A glutamate on one of the target's helices offers its carboxylate to a nanobody loop, beside a stretch of hydrophobic side chains. The target is a bacterial HTH arsR-type domain-containing protein, and the binder is a nanobody (VHH) of 118 residues. All structures and binding effects described here are computed, and none is measured.

Target sequence: MPKRVIKSVADLFGVLSNPIRLQIIILLSEGEKDVKEIHEQLGLSSSNVSQHLAILRTHHLVDLRREGTHVFYKLHTKKVIDVIRKAIELFELELSEAEAIREIIDKVRI

Starting nanobody: QVQLVETGGGLVQAGGSLRLSCATSGFPLSIFRVGWYRQAPGKERELVASITVGGRTKYADSVKGRFTISRDNAKNTISLEMNSLKPDDTAVYYCNIRLLGPPLFENWGQGTQVTVSS

In silico complex, binder last:
């Protein structure tokens, strides 16, 4: 059990390690969007966005729904937003520590 | 479309209280650092209070003990409870969101006037 779970969690972080995929996830937290809406809001080509959406879909982070000729994407679960939030909380801790060290350095300088 | 709308400003006598509210839409509030800033005539905009994503609060020295910032991620609202108001608190109050990291993403509301008469 632990090795299979560890592999799966590592794969999830690998998918999340891309800034474009993080931005797509954040956009989709607002609701369903088609590729046009996503690439226009991110200022990226539709082919670039489609490649990242395919990766997200393969790893079960987004679902697609067809309506006529239109394809819409949505988050498979909003729990991925909780993962992103916790990562930001961890990052905020690092920033606080760096700010404290910077203040000490500034006080030692004349 | 990202929107921040402040409400709750107005005229109040010194010693009074006001509660400012900022309604947010078009983004997942829970991943943003939030804050309230104010700008009095002829002065620079200054931080009043902020809350990090992790929930840590920071207050300007001039408002500590009198003001309380809060956020409700489920209701997409940011609030500022202002007690023991002073004429020096007279300003336009703005709510603000920031997504920390390179590049910095930041957005502001249009502001709400708070006027404290002596």
């Amino acid at each position: 059990m632990p090795k299979r779970v560890i592999k799966s969690v590592a794969d999830l972080f690998g998918v999340l390690s891309n800034p474009i995929r993080l931005q797509i996830i954040i956009l989709l937290s607002e609701g369903e969007k088609d590729v046009k809406e996503i690439h226009e809001q991110l200022g990226l080509s539709s082919s670039n966005v489609s490649q990242h959406l395919a990766i997200l879909r393969t790893h079960h982070l987004v679902d697609l729904r067809r309506e006529g000729t239109h394809v819409f994407y949505k988050l498979h679960t909003k729990k991925v937003i909780d993962v992103i939030r916790k990562a930001i909380e961890l990052f905020e801790l690092e920033l606080s520590e760096a700010e404290a060290i910077r203040e000490i350095i500034d006080k030692v300088r004349i | 479309q990202v929107q921040l709308v402040e409400t709750g400003g107005g005229l109040v006598q010194a010693g009074g209280s006001l509660r400012l509210s900022c309604a947010t839409s078009g983004f997942p509030l829970s991943i943003f650092r939030v804050g309230w800033y104010r700008q009095a005539p002829g002065k620079e905009r200054e931080l009043v209070a902020s809350i990090t994503v992790g929930g840590r609060t920071k207050y300007a020295d001039s408002v500590k003990g009198r003001f309380t910032i809060s956020r409700d991620n489920a209701k997409n609202t940011i609030s500022l409870e202002m007690n023991s108001l002073k004429p020096d608190d007279t300003a336009v109050y703005y709510c603000n969101i920031r997504l920390l990291g390179p590049p910095l993403f930041e957005n502001w509301g249009q502001g709400t006037q708070v006027t404290v008469s002596s």

Numbering is sequential along each chain and follows no antibody scheme. In the starting model, the binder's CDR1 lays Pro28 against target Ile26, and Ile31 against target Ile26, Arg85 and Ile88. In CDR2, Val53 rests on target Arg85, Ile88 and Glu92, while the backbone of Val53 and Gly54 hydrogen-bonds to that glutamate. Every mutation is in the binder, and each mutant is compared with the current lead, initially this starting design.

Thr52 to Asn with Pro102 to Tyr likely favors complex formation, by prediction. In CDR2, Thr52 only grazes target Glu92, whereas Asn52 lies against it and forms a hydrogen bond, as suits an amide facing a carboxylate. In CDR3, Pro102 has no steady partner, but the larger tyrosine reaches target Gln23. Binder Arg56 also gains a hydrogen bond to target Ser96. Either mutation may be responsible, and both pass into the current lead.

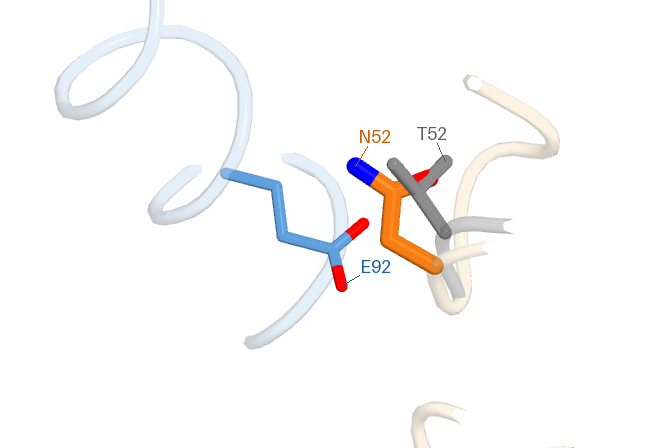
Thr52 to Asn beside target Glu92, with the old side chain gray, the new one orange and target residues blue. Only one of the repeated predictions is pictured each time, with dashes for its possible hydrogen bonds; a bond that most other predictions lack is treated as absent in the text.

When Val34 to Ala is applied, predicted binding should persist essentially unchanged. Neither side chain at this CDR1 position holds a steady contact with the target, which probably explains the tolerance. Binder Arg56 settles against target Ser96 without evident benefit, and the current lead keeps its valine.

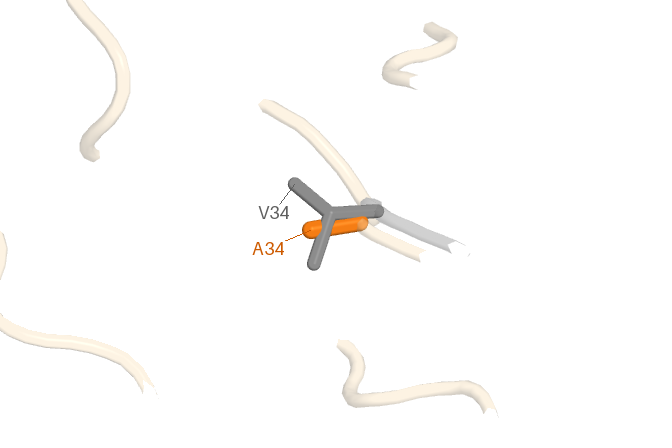
Val34 to Ala, with no target residue close enough to be drawn.

Effect on affinity, Leu100 to Ile: none expected. Both isomers present a hydrocarbon surface from CDR3 to the ring of target Phe91, so the position of the branch seems to matter little. The mutation is set aside.

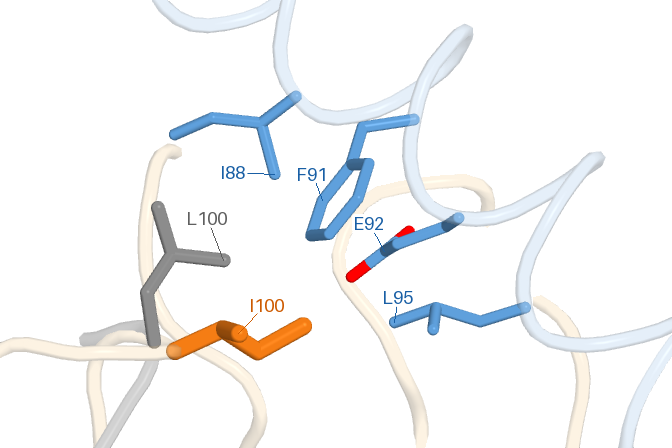
Leu100 to Ile near target Ile88, Phe91, Glu92 and Leu95.

Should the binder carry Ser30 to Thr, its predicted affinity will fall sharply. Ser30, in CDR1, only brushes target Arg85, and the mutant cannot be placed reliably on the target. Threonine keeps the hydroxyl but adds a branching methyl that may strain the loop. The faint original contact does not explain so large a loss.

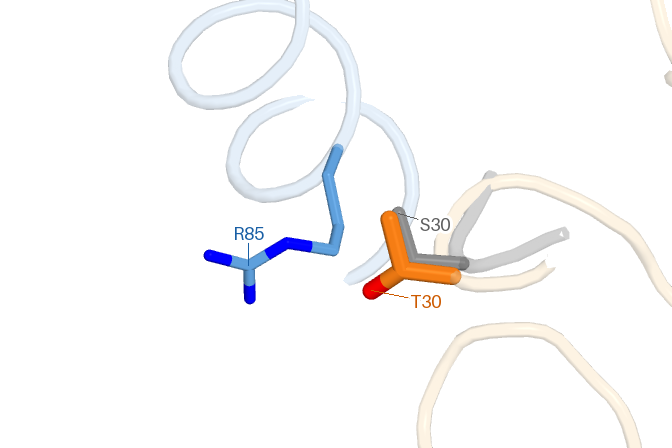
Ser30 to Thr near target Arg85, laid onto the earlier design's pose.

The combination of Ser30 to His, Ile31 to Met and Asn52 to Lys is predicted to disfavor complex formation strongly. No dependable pose emerges. Histidine again enlarges position 30, and flexible methionine replaces the branched side chain lying on target Ile26 and Arg85. Lysine complements the charge of target Glu92 but may be too long to reproduce the asparagine's hydrogen bond. Their shares of the loss cannot be separated.

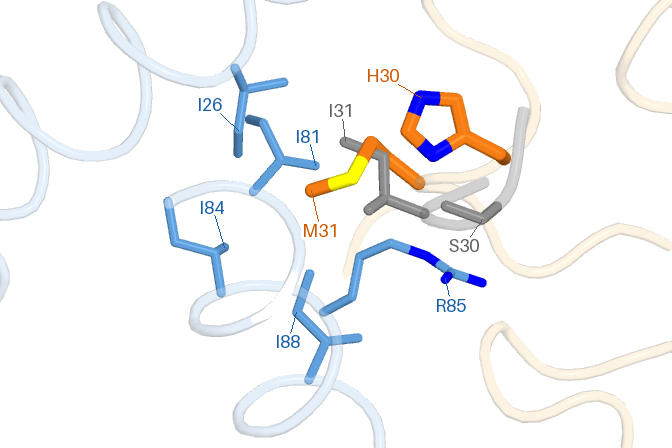
Ile31 to Met and Ser30 to His near target Ile26, Ile81, Ile84, Arg85 and Ile88.

When Phe105 to Ser is applied, modelled binding should weaken greatly. This CDR3 ring covers target Ile26 and Leu27, and with serine the binding mode becomes uncertain. A small polar side chain presumably leaves that hydrophobic patch uncovered.

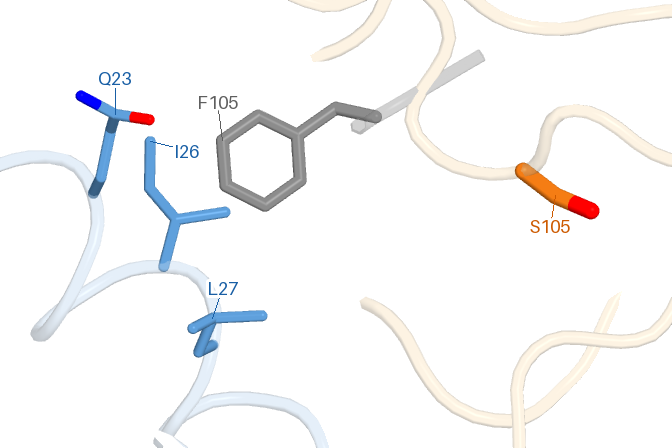
Phe105 to Ser near target Gln23, Ile26 and Leu27, laid onto the earlier design's pose.

Predicted effect on affinity, Val53 to Ala: strongly detrimental. In the current lead, the valine touches target Ile88 and Glu92 while its backbone bonds to the glutamate. Alanine has the same backbone groups, yet gives no trustworthy complex. The valine's methyl groups therefore appear to help seat the loop on the helix.

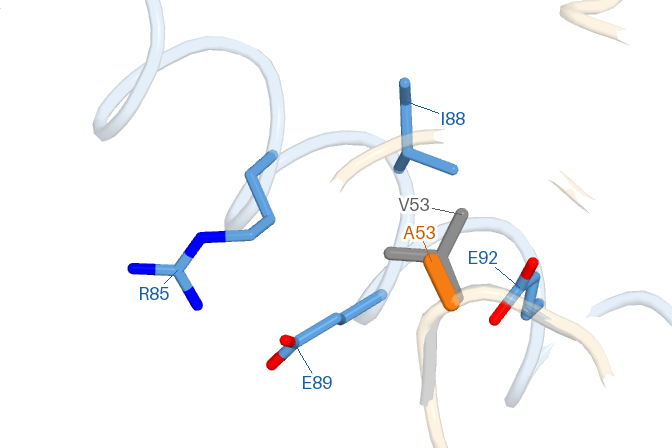
Val53 to Ala near target Arg85, Ile88, Glu89 and Glu92, laid onto the earlier design's pose.

Should the binder carry Leu99 to Val and Phe105 to Ala, its computed affinity will drop steeply. Both CDR3 residues normally meet target Ile26, with the ring also covering Leu27, and shrinking them leaves the pose unresolved. Alanine is nonpolar, so the result fits a need for bulk at position 105, although the valine may contribute.

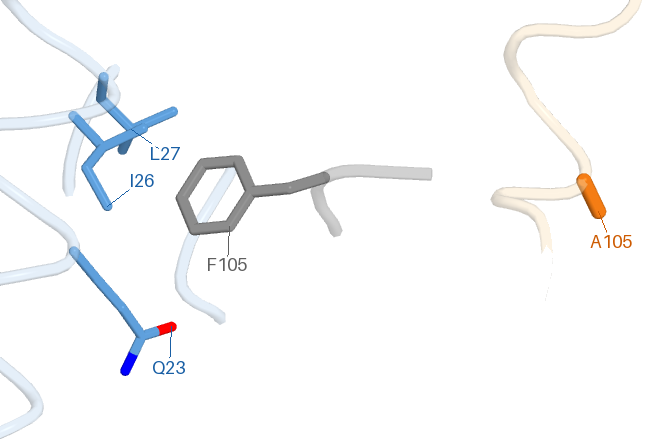
Phe105 to Ala near target Gln23, Ile26 and Leu27, laid onto the earlier design's pose.

Gly26 to Leu is predicted to hinder complex formation severely. This CDR1 glycine makes only glancing contact with target Glu30, too little to explain why the mutant lacks a credible pose. Glycine permits backbone angles that leucine resists, so the loop's shape may be at stake.

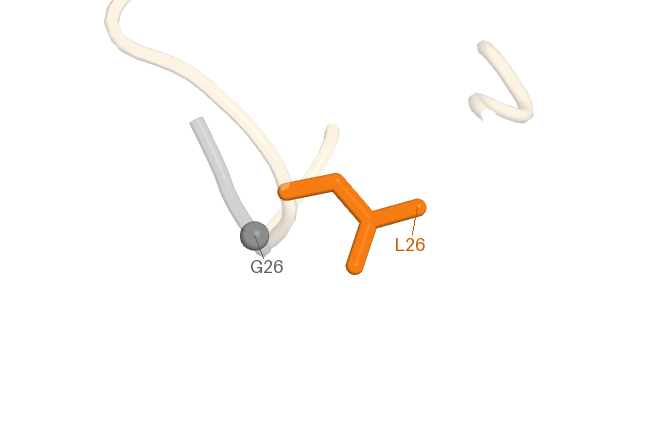
Gly26 to Leu, with no target residue near enough to be drawn.

When Asn52 to Glu and Tyr102 to Trp are applied, predicted binding should weaken markedly. The model finds no firm placement. Glutamate exchanges a hydrogen-bond donor for a negative charge facing target Glu92, a plausible source of repulsion. Tryptophan may also fit poorly where tyrosine meets target Gln23.

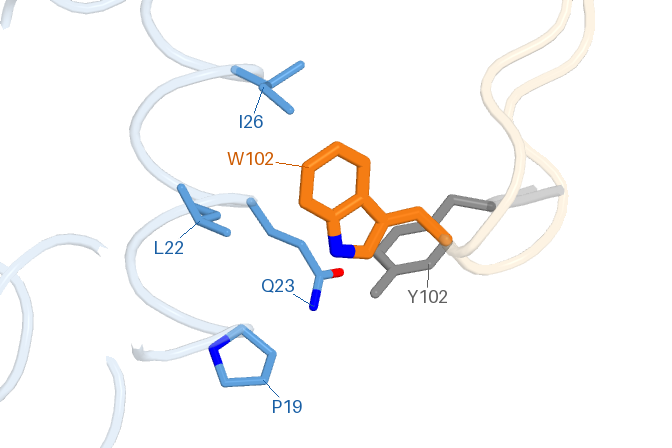
Tyr102 to Trp near target Pro19, Leu22, Gln23 and Ile26.

Expected effect on affinity, Phe27 to His with Leu99 to Lys and Tyr102 to Ser: very detrimental. The complex is no longer well defined. Lysine brings charge to the position facing hydrophobic target Ile26, and serine removes the ring that meets target Gln23. Phe27 has no lasting target contact but may support CDR1. Any of these changes could matter.

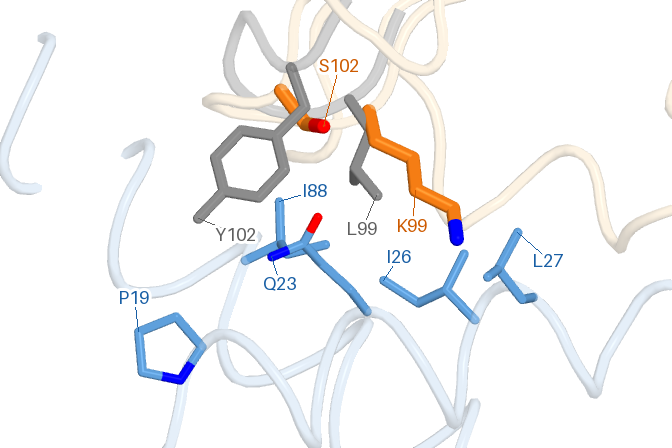
Leu99 to Lys and Tyr102 to Ser near target Pro19, Gln23, Ile26, Leu27 and Ile88, laid onto the earlier design's pose.

Should the binder carry Pro28 to Phe and Arg56 to Tyr, its predicted affinity will fall a long way. In the current lead, Pro28 sits against target Ser29 and Ile81, and Arg56 hydrogen-bonds to target Ser96. The mutant has no reliable pose. The phenyl ring may be too large, the tyrosine may forfeit the hydrogen bond, or both.

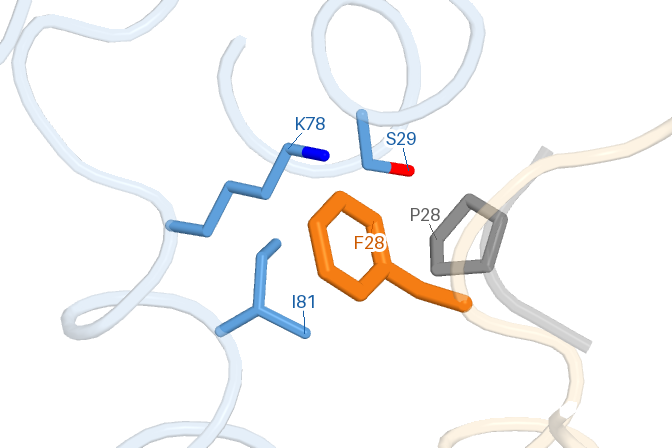
Pro28 to Phe near target Ser29, Lys78 and Ile81.

Asn52 to Gln with Tyr102 to Lys likely disfavors complex formation, although the predicted loss is more moderate. The placement is again doubtful. Glutamine keeps the amide but extends it by a methylene, perhaps spoiling the geometry at target Glu92, while lysine offers target Gln23 no flat ring. Neither effect is isolated.

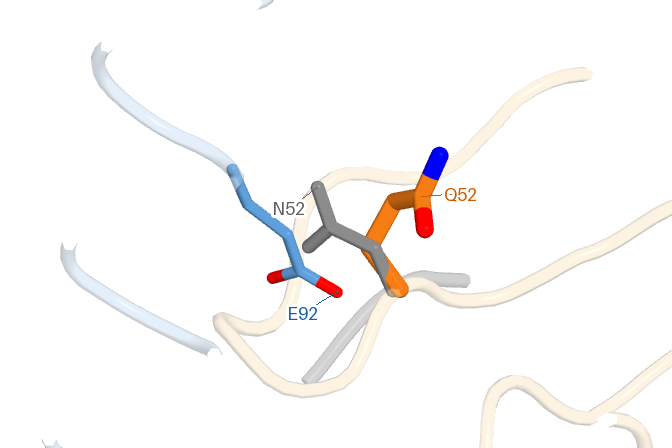
Asn52 to Gln beside target Glu92.

When Gly54 to Phe and Leu100 to Phe are applied, computed binding should weaken drastically. No convincing complex forms in the model. Gly54 brings its backbone close enough to bond to target Glu92, so a ring there could crowd the helix. The second phenylalanine may likewise be too bulky beside target Phe91.

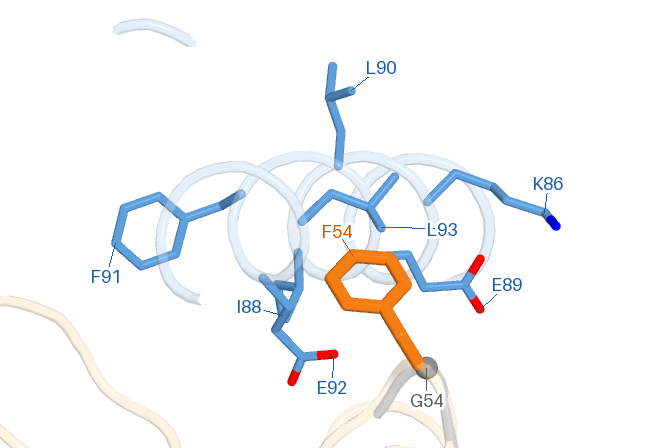
Gly54 to Phe near target Ile88, Glu89, Phe91 and Glu92, laid onto the earlier design's pose.

Predicted effect on affinity, Pro28 to Ile: strongly beneficial. Isoleucine meets the same target residues as proline, Ser29 and Ile81, so new partners do not explain the gain. Its branched hydrocarbon may fill the space more snugly without the breadth of phenylalanine, or removing proline may relax CDR1. This mutant becomes the current lead.

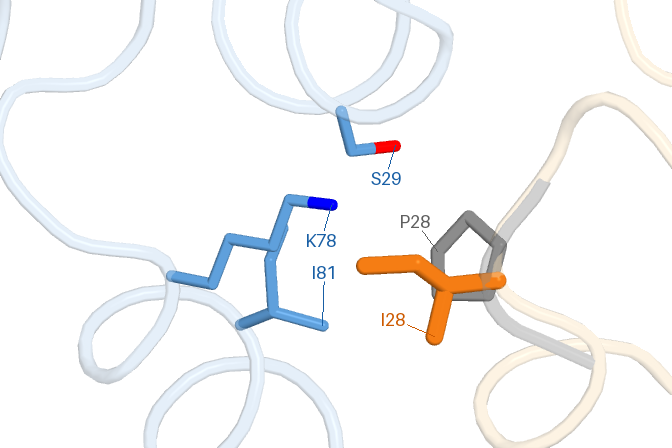
Pro28 to Ile near target Ser29, Lys78 and Ile81.

Should the binder carry Val53 to Lys, Leu99 to Ile and Phe105 to Ala, its expected affinity will fall heavily. Val53 now rests on target Arg85, Ile88 and Glu92, Leu99 on target Ile26, and Phe105 on target Gln23, Ile26 and Leu27. The mutant disturbs all these positions and cannot be placed with assurance. Losing the ring might suffice, given the earlier serine result.

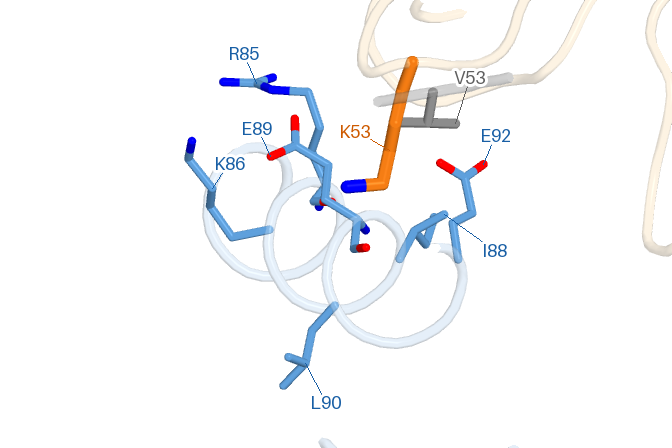
Val53 to Lys near target Arg85, Ile88, Glu89 and Glu92, laid onto the earlier design's pose.

Val53 to Arg with Leu99 to Ile is predicted to disfavor complex formation strongly. The pose is uncertain even with Phe105 intact. Arginine could in principle pair with target Glu92, but it also brings a long cation toward target Arg85 and Ile88. Together with the alanine and lysine results, this suggests a site suited to valine's size and nonpolar character. The altered branching at position 99, beside target Ile26, may share the blame.

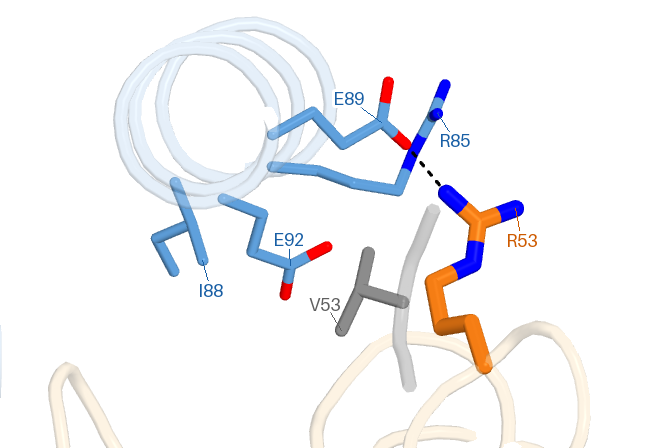
Val53 to Arg near target Arg85, Ile88, Glu89 and Glu92.

When Val34 to Ala, Leu100 to Ile and Leu104 to Ile are applied, predicted binding should strengthen. Position 34 stays clear of the target, and position 100 loses its light touch on target Ile88 and Phe91. In CDR3, Leu104 lies against target Leu27 and Gln41, whereas Ile104 only skims target Gln23, Gln41 and Leu42. These sparser contacts do not explain the gain. The first two mutations were neutral in an earlier background, but Ile104 is never tested alone, so the credit stays with the group, which enters the current lead.

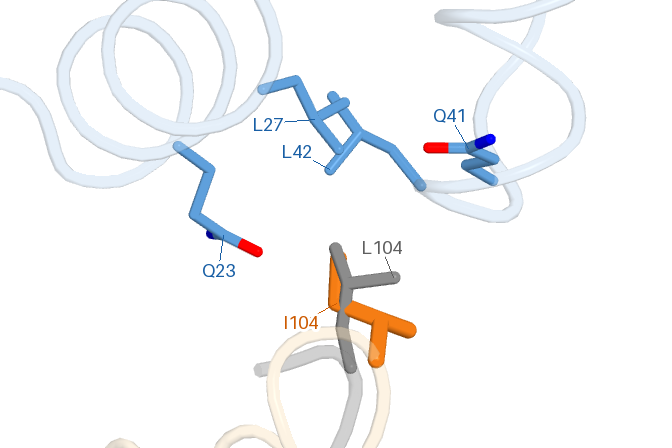
Leu104 to Ile near target Gln23, Leu27, Gln41 and Leu42.

This mutant is the best design overall, with a confidently modelled interface and far better predicted binding than the start. It carries Ile28, Ala34, Asn52, Ile100, Tyr102 and Ile104. In its model, Ile28 also reaches target Lys78, and framework Val2 rests against target Glu30.

Final nanobody: QVQLVETGGGLVQAGGSLRLSCATSGFILSIFRAGWYRQAPGKERELVASINVGGRTKYADSVKGRFTISRDNAKNTISLEMNSLKPDDTAVYYCNIRLIGYPIFENWGQGTQVTVSS

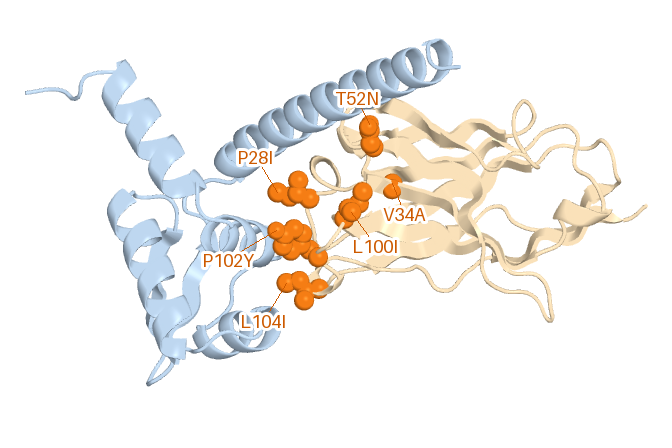
The whole final complex, with the target pale blue, the binder pale orange and side chains that differ from the start as orange spheres.

The predictions favor a binder that combines precise hydrogen bonding with well-fitted hydrophobic cover. Target Glu92 is served by the backbone of Val53 and Gly54 and the short amide of Asn52, with Arg56 bonding to target Ser96 nearby. Target Ile88 suits the compact, branched Val53. Target Ile26 and Leu27 call for substantial nonpolar side chains, supplied by Ile31, Leu99 and Phe105, while Tyr102 lays a ring against target Gln23. The site around target Ser29 and Ile81 prefers isoleucine to proline at binder position 28.

The clearest changes to avoid, each tested alone, are shrinking Val53, trading Phe105 for a small polar residue, and enlarging Gly26 or Ser30 despite their faint contacts. On the weaker evidence of combined mutations, the predictions also discourage long or charged side chains at binder positions 52 and 53, added rings at 28 and 54, and replacement of Leu99 or Tyr102.